User: The target is bacterial 4-oxalocrotonate tautomerase: MPLLNIDMLRGKTPTENKKVLDAIHTAVVEAFEVPERDRYQILNLHDPSEMILLDTGLGFDRSDNQLVIRVTSKKRSEKQKQLFYKRVTERLLDECQIEPRDVMISIVENGDADWSFGYGEAQFLTGKL

The starting antibody Fv, numbered sequentially along each chain, is: VH: QVQLQESGPGLVKPSETLSLTCTVSGFPVSDADWHWVRQAPGKGLEWLGVIYADGSTYYNTPFTSRLTISVDTSKNQFSLKLSSVTAADTAVYYCARQEGFAELHWGQGTLVTVSS VL: EIVLTQSPDFQSVTPKEKVTITCRASQSIRNYLHWYQQKPDQSPKLLIKHASTLMSGIPSRFSGSGSGTDFTLTINSLEAEDAATYYCQQAFARPLTFGQGTKLEIK

A model of the two together, with the target as the first chain:
């Protein structure tokens, strides 16, 4: 049940943005082995003045295709996370022409008690999930 | 080929609402961000605002209380309403399509004169 | 808001000469600067995007340079049809802003 925030610069059409979101979700399904219907994505679009993404001294420049994928998820193995980084960058390149140098990912892990999908219930604690 | 055509009354009385429509051809109005810019006679360009593909808007500060930009997807149009006009609102009004990072592609423009 | 100051406001120029127009931003806009040409009674036409990328169909005598706060539009070997007003526009932050314009006339 990963929740994703995707931050990008403005400049793509809605059709192009949809391709980005679809590519990311496919990578989530592949790497985290969740059902296709476990899709929770919030797209945030920024002026260049609102999104500063540097290289942390790693020696690569970002382009106008820069994006950040922030994932909130219950625990995932180190191997699943590494597979996600690999799959999402491959799909973004192939399907959206977004180069791997532009993709930054950060994952925050939480627990069963930290989710409410609706009705004020913690569905992982009630056993409905 | 994307084409933009402004239309509306050329003359508006002071204190009334200026209303313009931009008809979009060759491209879905729902698949881009759309701008209005104006130019008073013999003057420079003044950005009025934008409507984003998601329907949200951003208006230049002087216009936040008077300006409304909206989209009609069934007619493939977007529009501008500017309330409480004065002679200072006399200008050529341009609609524009955003490409990339606010790279603007302009319509032909339409002159609106505010006069009693 | 980001103020763009163009220089000069007006220039009378002989055909075949090199023309330089400057645009200075009140703060860094990196390379998010566009140049437009507006001929009399016409709408603005995008010449150069992102400071230096020449648009398709624009003659190669036009070029742009700069980043940060200082930008230049250059016309190498001016033609008579280049008599127009030129505007810079920043796309770094809302609200979008334009320079005050530079009018070129032919002597």
């Amino acid at each position: 049940m990963p929740l994703l925030n995707i931050d990008m610069l403005r400049g793509k059409t809605p059709t192009e943005n949809k391709k980005v979101l679809d590519a990311i979700h496919t990578a989530v399904v592949e790497a985290f082995e969740v059902p296709e219907r476990d899709r929770y994505q919030i797209l945030n679009l920024h002026d260049p003045s609102e999104m500063i993404l540097l290289d942390t001294g790693l020696g690569f420049d970002r382009s106008d295709n820069q994006l950040v994928i922030r994932v909130t998820s219950k625990k995932r193995s180190e191997k699943q996370k590494q597979l996600f980084y690999k799959r999402v960058t491959e799909r973004l390149l192939d399907e959206c022409q977004i180069e791997p140098r532009d993709v930054m990912i950060s994952i925050v892990e939480n627990g069963d008690a930290d989710w409410s999908f609706g009705y004020g219930e913690a569905q992982f604690l009630t056993g409905k999930l | 080929q994307v084409q933009l055509q402004e239309s509306g009354p050329g003359l508006v009385k002071p204190s009334e609402t200026l209303s313009l429509t931009c008809t979009v051809s060759g491209f879905p109005v729902s698949d881009a961000d759309w701008h209005w810019v104006r130019q008073a006679p013999g003057k420079g360009l003044e950005w009025l605002g934008v409507i984003y593909a998601d329907g949200s808007t951003y208006y230049n500060t002087p216009f936040t209380s008077r300006l409304t930009i909206s989209v009609d997807t069934s007619k493939n149009q977007f529009s501008l309403k500017l309330s409480s006009v004065t002679a200072a609102d006399t200008a050529v009004y341009y609609c524009a399509r955003q490409e990339g990072f606010a790279e603007l592609h302009w319509g032909q423009g339409t002159l609106v004169t505010v006069s009693s | 808001e980001i103020v763009l100051t163009q220089s000069p406001d007006f220039q009378s120029v002989t055909p075949k000469e090199k023309v330089t127009i400057t645009c200075r931003a009140s703060q860094s806009i990196r390379n998010y600067l566009h140049w437009y040409q507006q001929k009399p009674d016409q709408s603005p036409k995008l010449l150069i995007k992102h400071a230096s990328t020449l648009m398709s169909g624009i003659p190669s005598r036009f070029s742009g340079s700069g980043s940060g706060t200082d930008f230049t539009l250059t016309i190498n070997s001016l033609e008579a049809e280049d008599a127009a007003t030129y505007y810079c526009q920043q796309a770094f932050a809302r609200p979008l802003t334009f320079g005050q314009g530079t009018k070129l006339e032919i002597k």

Expert: All structures and binding effects here are computed predictions, not measurements.

User: What does light Arg94→Lys do in the first trial?

Expert: Arg94 forms salt bridges with target Asp47 and Glu50 but sits near the target's positive Arg10. With lysine the modelled interaction gets stronger, making this the current lead. Lys94 keeps only the Asp47 salt bridge, so relief from Arg10 repulsion probably outweighs the lost contacts.

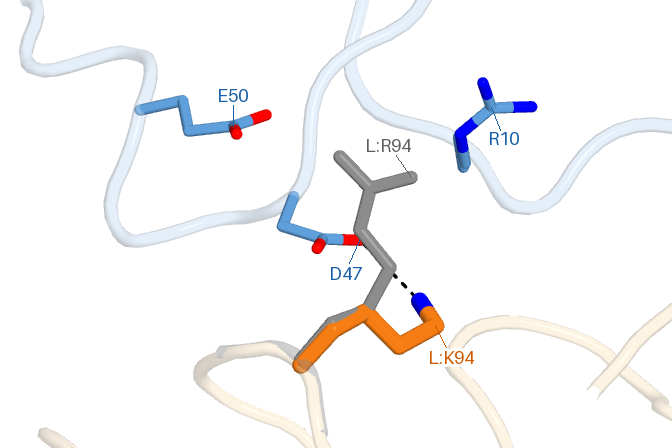
Light Arg94→Lys is shown with the old side chain gray, the new one orange, and target Arg10, Asp47 and Glu50 blue. In every panel, a dashed line is a polar contact in that particular model; some don't hold up in repeat predictions, and the text doesn't count them.

User: What about heavy Gly100→Glu/Phe101→Trp?

Expert: Gly100 grazes target Arg10 and Gly11, while Phe101 rests against both, plus Leu9 and Asp64. The pair is strongly disfavored by the calculation and is dropped. No reliable bound arrangement emerges, so crowding by the larger side chains is only a guess.

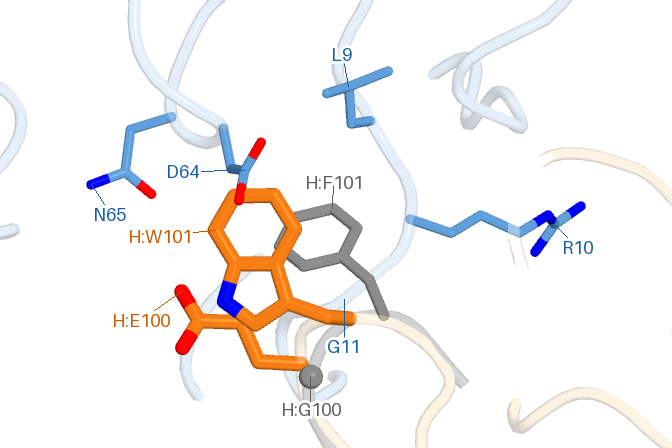
Heavy Gly100→Glu/Phe101→Trp is overlaid on the earlier pose, near target Leu9, Arg10, Gly11 and Asp64.

User: And light Tyr32→Phe?

Expert: Tyr32 lies against target Pro48 and Asp64, hydrogen-bonding to the latter. The variant is predicted to bind worse, so tyrosine stays. Phe32 retains only Pro48, suggesting that the hydroxyl's bond to Asp64 is useful in this design.

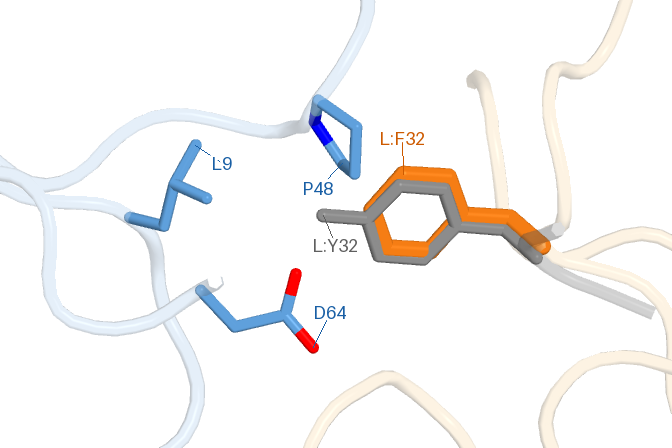
Light Tyr32→Phe appears beside target Leu9, Pro48 and Asp64.

User: How does heavy Ser30→Leu fare?

Expert: Ser30 only brushes target Pro14. The predicted effect is neutral, and the current lead stands. Leucine makes the same marginal contact, so this position is probably too peripheral to matter much.

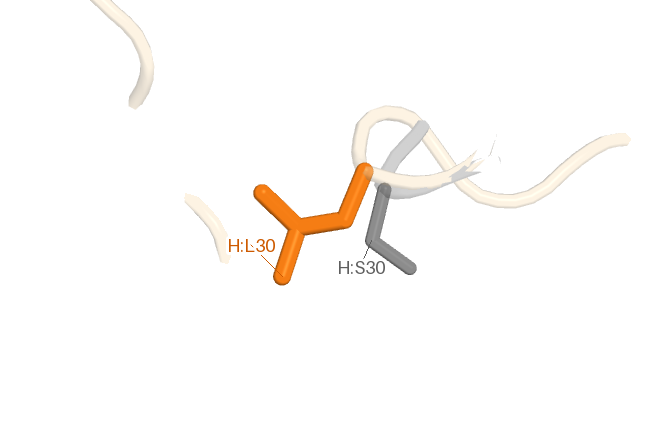
Heavy Ser30→Leu is shown with no target residue close enough to draw.

User: What happens with heavy Tyr58→Lys/Phe101→Ile?

Expert: Tyr58 has no persistent target contact, while Phe101 meets target Leu9, Arg10, Gly11 and Asp64. The pair is computed to be favorable, and both substitutions enter the current lead. Lys58 also lacks a stable contact. Ile101 keeps Leu9 and Asp64 and trades the others for target Pro48. A branched aliphatic side chain may suit the nonpolar Leu9 and Pro48, though this trial cannot separate the substitutions. Meanwhile, heavy Asp31 loses a hydrogen bond to target Thr15, and light Tyr32 loses its packing against Asp64.

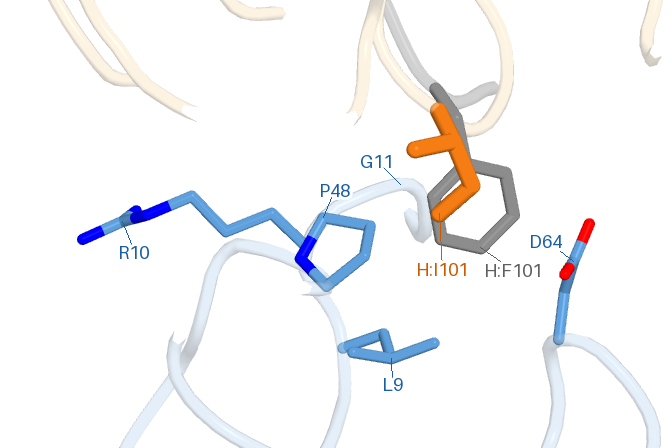
Heavy Phe101→Ile is shown among target Leu9, Arg10, Gly11, Pro48 and Asp64.

User: What does heavy Ile101→Phe do, with heavy Lys58 retained?

Expert: Ile101 touches target Leu9, Pro48 and Asp64. The modelled interaction gets weaker, so isoleucine stays. Phenylalanine returns to target Arg10 and Gly11 and gives up Pro48. Light Tyr32 regains its packing against Asp64, but light His50 loses its hydrogen bond there. This isolates a benefit of isoleucine, plausibly its fit between Leu9 and Pro48.

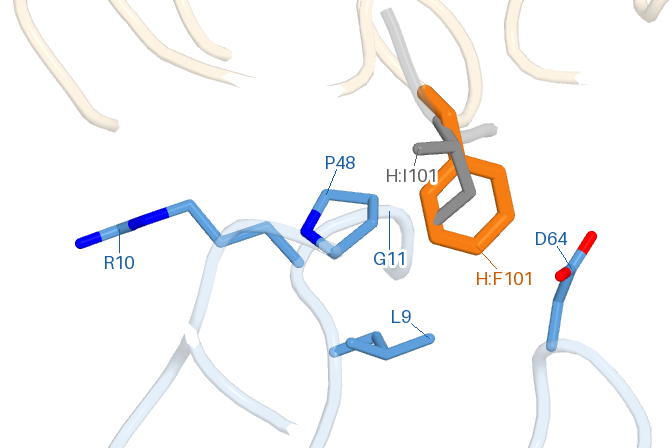
Heavy Ile101→Phe appears with target Leu9, Arg10, Gly11, Pro48 and Asp64.

User: And heavy Ile101→Tyr?

Expert: The same isoleucine contacts with target Leu9, Pro48 and Asp64 are at stake. The predicted effect is negative, leaving the current lead unchanged. Tyrosine leans on target Arg10, Gly11 and Asp64 and hydrogen-bonds to the Asp64 backbone. That bond apparently cannot repay the loss of Leu9 and Pro48.

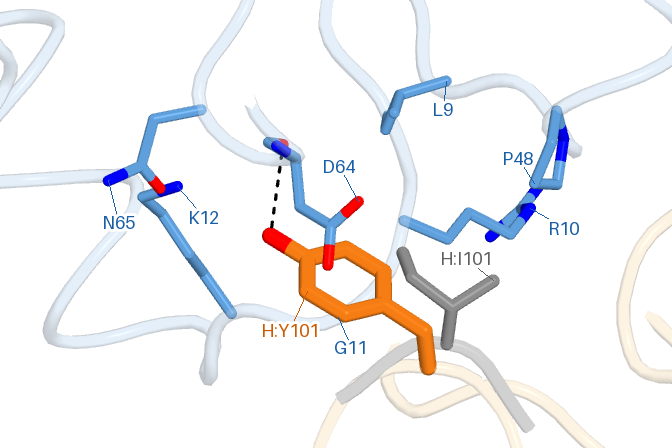
Heavy Ile101→Tyr is drawn with target residues including Leu9, Arg10, Gly11, Pro48 and Asp64.

User: What comes of heavy Gly100→Glu/light Ala93→Val?

Expert: Gly100 skims target Arg10 and Gly11, and Ala93 just reaches target Ser49. This variant is predicted to bind much worse and is set aside. Val93 settles against Ser49, but Glu100 puts negative charge near target Asp64. Repulsion is a plausible cause, consistent with the earlier Glu100 variant, although neither tests glutamate alone.

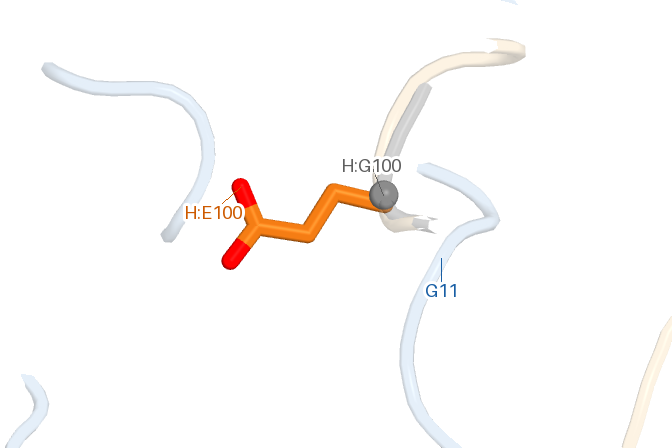
Heavy Gly100→Glu is shown near target Gly11.

User: How about light Tyr32→Phe/Phe92→Pro?

Expert: Tyr32 touches target Pro48 and hydrogen-bonds to Asp64. Phe92 covers target Pro48 and Ser49, with backbone hydrogen bonds to Ser49. The combination is computed to be highly unfavorable and is not kept. Pro92 preserves that position's contacts, while Phe32 loses the Asp64 bond and heavy Glu103 now lies near that like-charged target residue. Those changes may contribute, as may proline's rigidity, but the contacts do not clearly explain so large a drop.

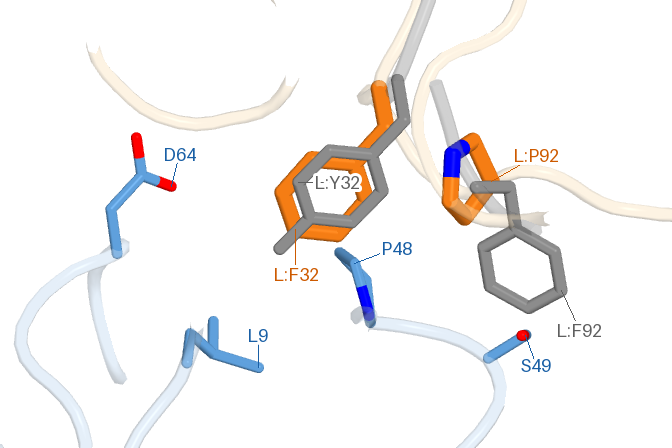
Light Tyr32→Phe/Phe92→Pro appears with target Leu9, Pro48, Ser49 and Asp64.

User: What does heavy Asp31→Phe/light Ala93→Thr give?

Expert: Asp31 has only glancing contact with target Thr13, Pro14 and Thr15, as Ala93 does with target Ser49. The calculation disfavors the pair, so neither carries forward. Phe31 rests on Pro14, and Thr93 hydrogen-bonds to Ser49. These added contacts do not explain the loss, though a nonpolar ring may be a poor partner for the target's two threonines.

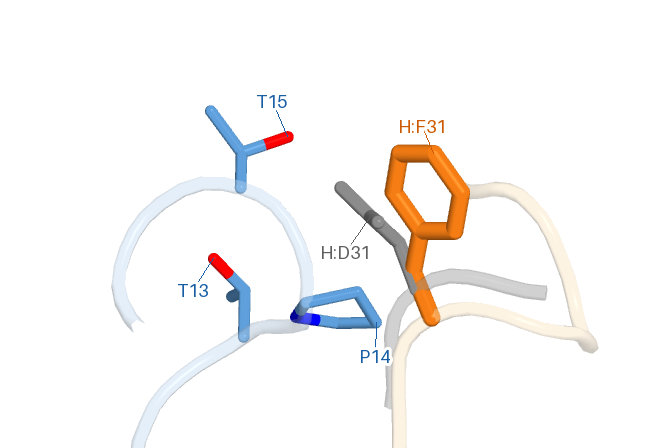
Heavy Asp31→Phe is shown beside target Thr13, Pro14 and Thr15.

User: What is the effect of light Phe92→Trp/Ala93→Trp?

Expert: Phe92 sits against target Pro48 and Ser49, bonding to the serine through its backbone, while Ala93 only grazes Ser49. The modelled interaction gets much weaker, and the current lead stands. Trp92 keeps those contacts and adds target Ile52, and Trp93 presses against Ser49. However, the binder shifts on the target, and light Tyr32 loses its hydrogen bond to target Asp64. Two bulky rings may be more than this spot can hold without disturbing the fit.

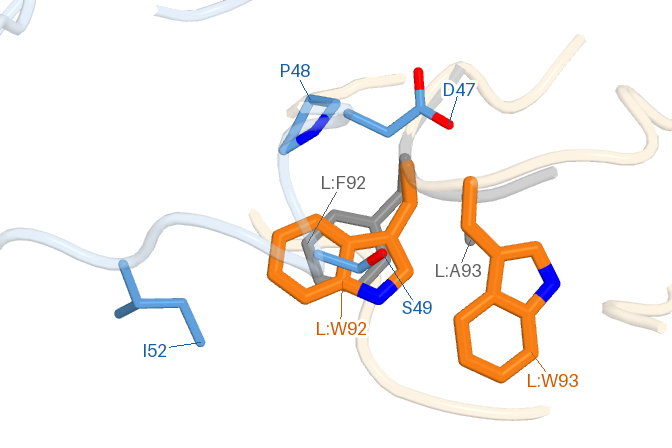
Light Phe92→Trp/Ala93→Trp appears with target Asp47, Pro48, Ser49 and Ile52.

User: And heavy Asp31→Glu/light Tyr32→Phe?

Expert: Asp31 scarcely reaches target Thr13, Pro14 and Thr15, while Tyr32 contacts target Pro48 and bonds to Asp64. The predicted effect is positive, and both substitutions join the current lead. Glu31 hydrogen-bonds to both threonines and the Thr15 backbone, and lies against Pro14. Phe32 keeps only Pro48, while light His50 gains packing against Asp64. Since Phe32 alone is unfavorable in an earlier background, glutamate's longer reach is a plausible explanation, but it is not tested separately.

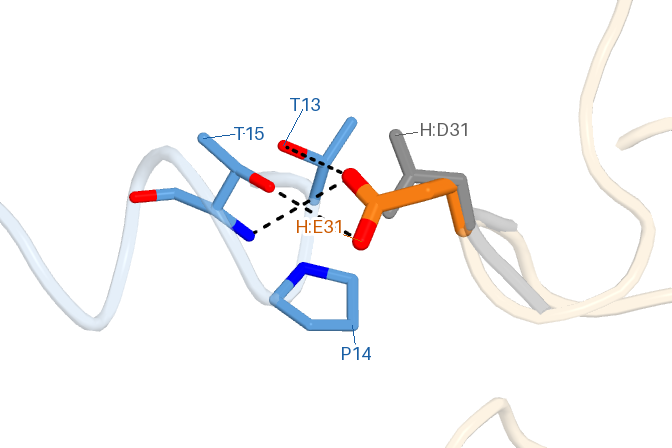
Heavy Asp31→Glu is drawn beside target Thr13, Pro14 and Thr15.

User: How does light Ala91→Gly/Phe92→Tyr fare?

Expert: Ala91 brushes target Pro48, and Phe92 covers target Pro48 and Ser49, with backbone bonds to the latter. The variant is predicted to bind worse and is dropped. Both positions keep their contacts. Light Arg30 gains a hydrogen bond to the Pro48 backbone, while light His50 loses its packing against target Asp64. That loss, or a looser loop with glycine, may contribute.

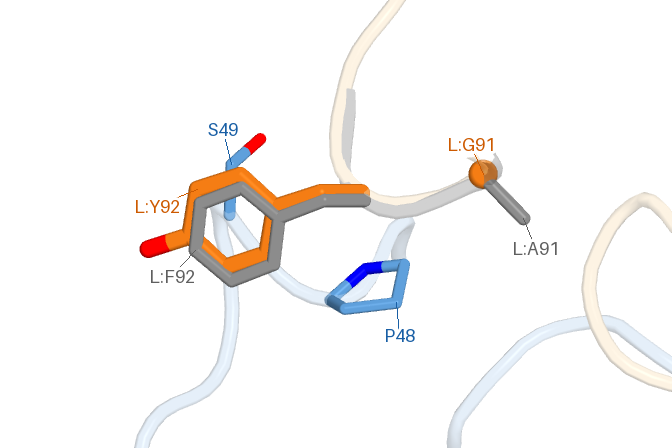
Light Ala91→Gly/Phe92→Tyr is shown with target Pro48 and Ser49.

User: What about heavy Ile101→Pro/light Ala91→Tyr?

Expert: Ile101 meets target Leu9, Pro48 and Asp64, while Ala91 skims Pro48. The pair is computed to be unfavorable and is not kept. Tyr91 rests against Pro48 and Asp64 and hydrogen-bonds to the latter, and light Phe92 gains target Ile52. But Pro101 retains only Asp64, and heavy Glu31 loses its bond to target Thr13. These losses probably outweigh the gains.

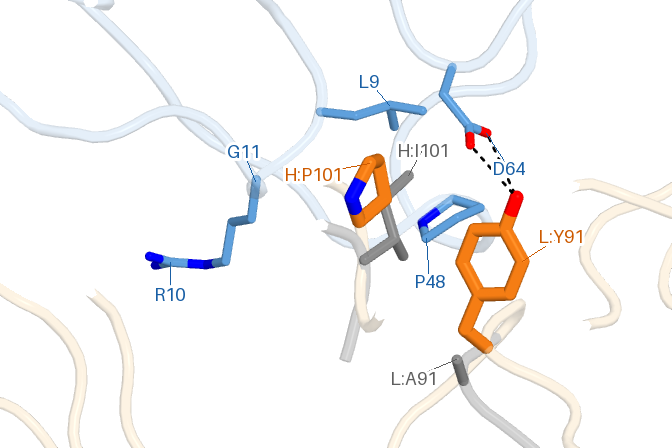
Heavy Ile101→Pro/light Ala91→Tyr appears among target Leu9, Arg10, Gly11, Pro48 and Asp64.

User: Which design ranks highest overall?

Expert: The current lead, carrying heavy Asp31→Glu/Tyr58→Lys/Phe101→Ile and light Tyr32→Phe/Arg94→Lys, is predicted to bind far better than the start, with a confidently modelled interface. Its sequence is: VH: QVQLQESGPGLVKPSETLSLTCTVSGFPVSEADWHWVRQAPGKGLEWLGVIYADGSTKYNTPFTSRLTISVDTSKNQFSLKLSSVTAADTAVYYCARQEGIAELHWGQGTLVTVSS VL: EIVLTQSPDFQSVTPKEKVTITCRASQSIRNFLHWYQQKPDQSPKLLIKHASTLMSGIPSRFSGSGSGTDFTLTINSLEAEDAATYYCQQAFAKPLTFGQGTKLEIK

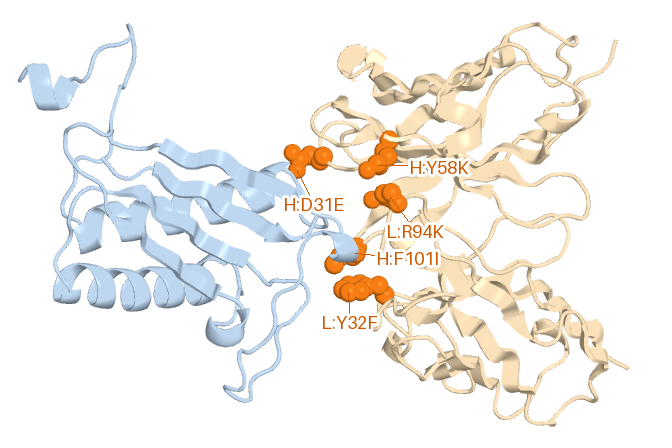
The whole final complex shows the target pale blue and the binder pale orange, with side chains that differ from the start as orange spheres.

User: What does this target want from a binder?

Expert: The predictions favor a branched aliphatic side chain at heavy 101 against target Leu9 and Pro48, and lysine at light 94 for target Asp47. Glutamate at heavy 31 appears to suit target Thr13 and Thr15. Light Phe32 and Phe92 supply aromatic rings against Pro48, with Phe92's backbone bonding to target Ser49, and light His50 offers target Asp64 a hydrogen bond. Heavy Tyr52 and Ala53, never varied, rest on target Arg10 and Pro14, respectively.

The calculation disfavors aromatic replacements for heavy Ile101, arginine at light 94, and removing the light Tyr32 hydroxyl on its own. Paired substitutions also suggest keeping heavy 100 and light 93 small, and avoiding negative charge near target Asp64.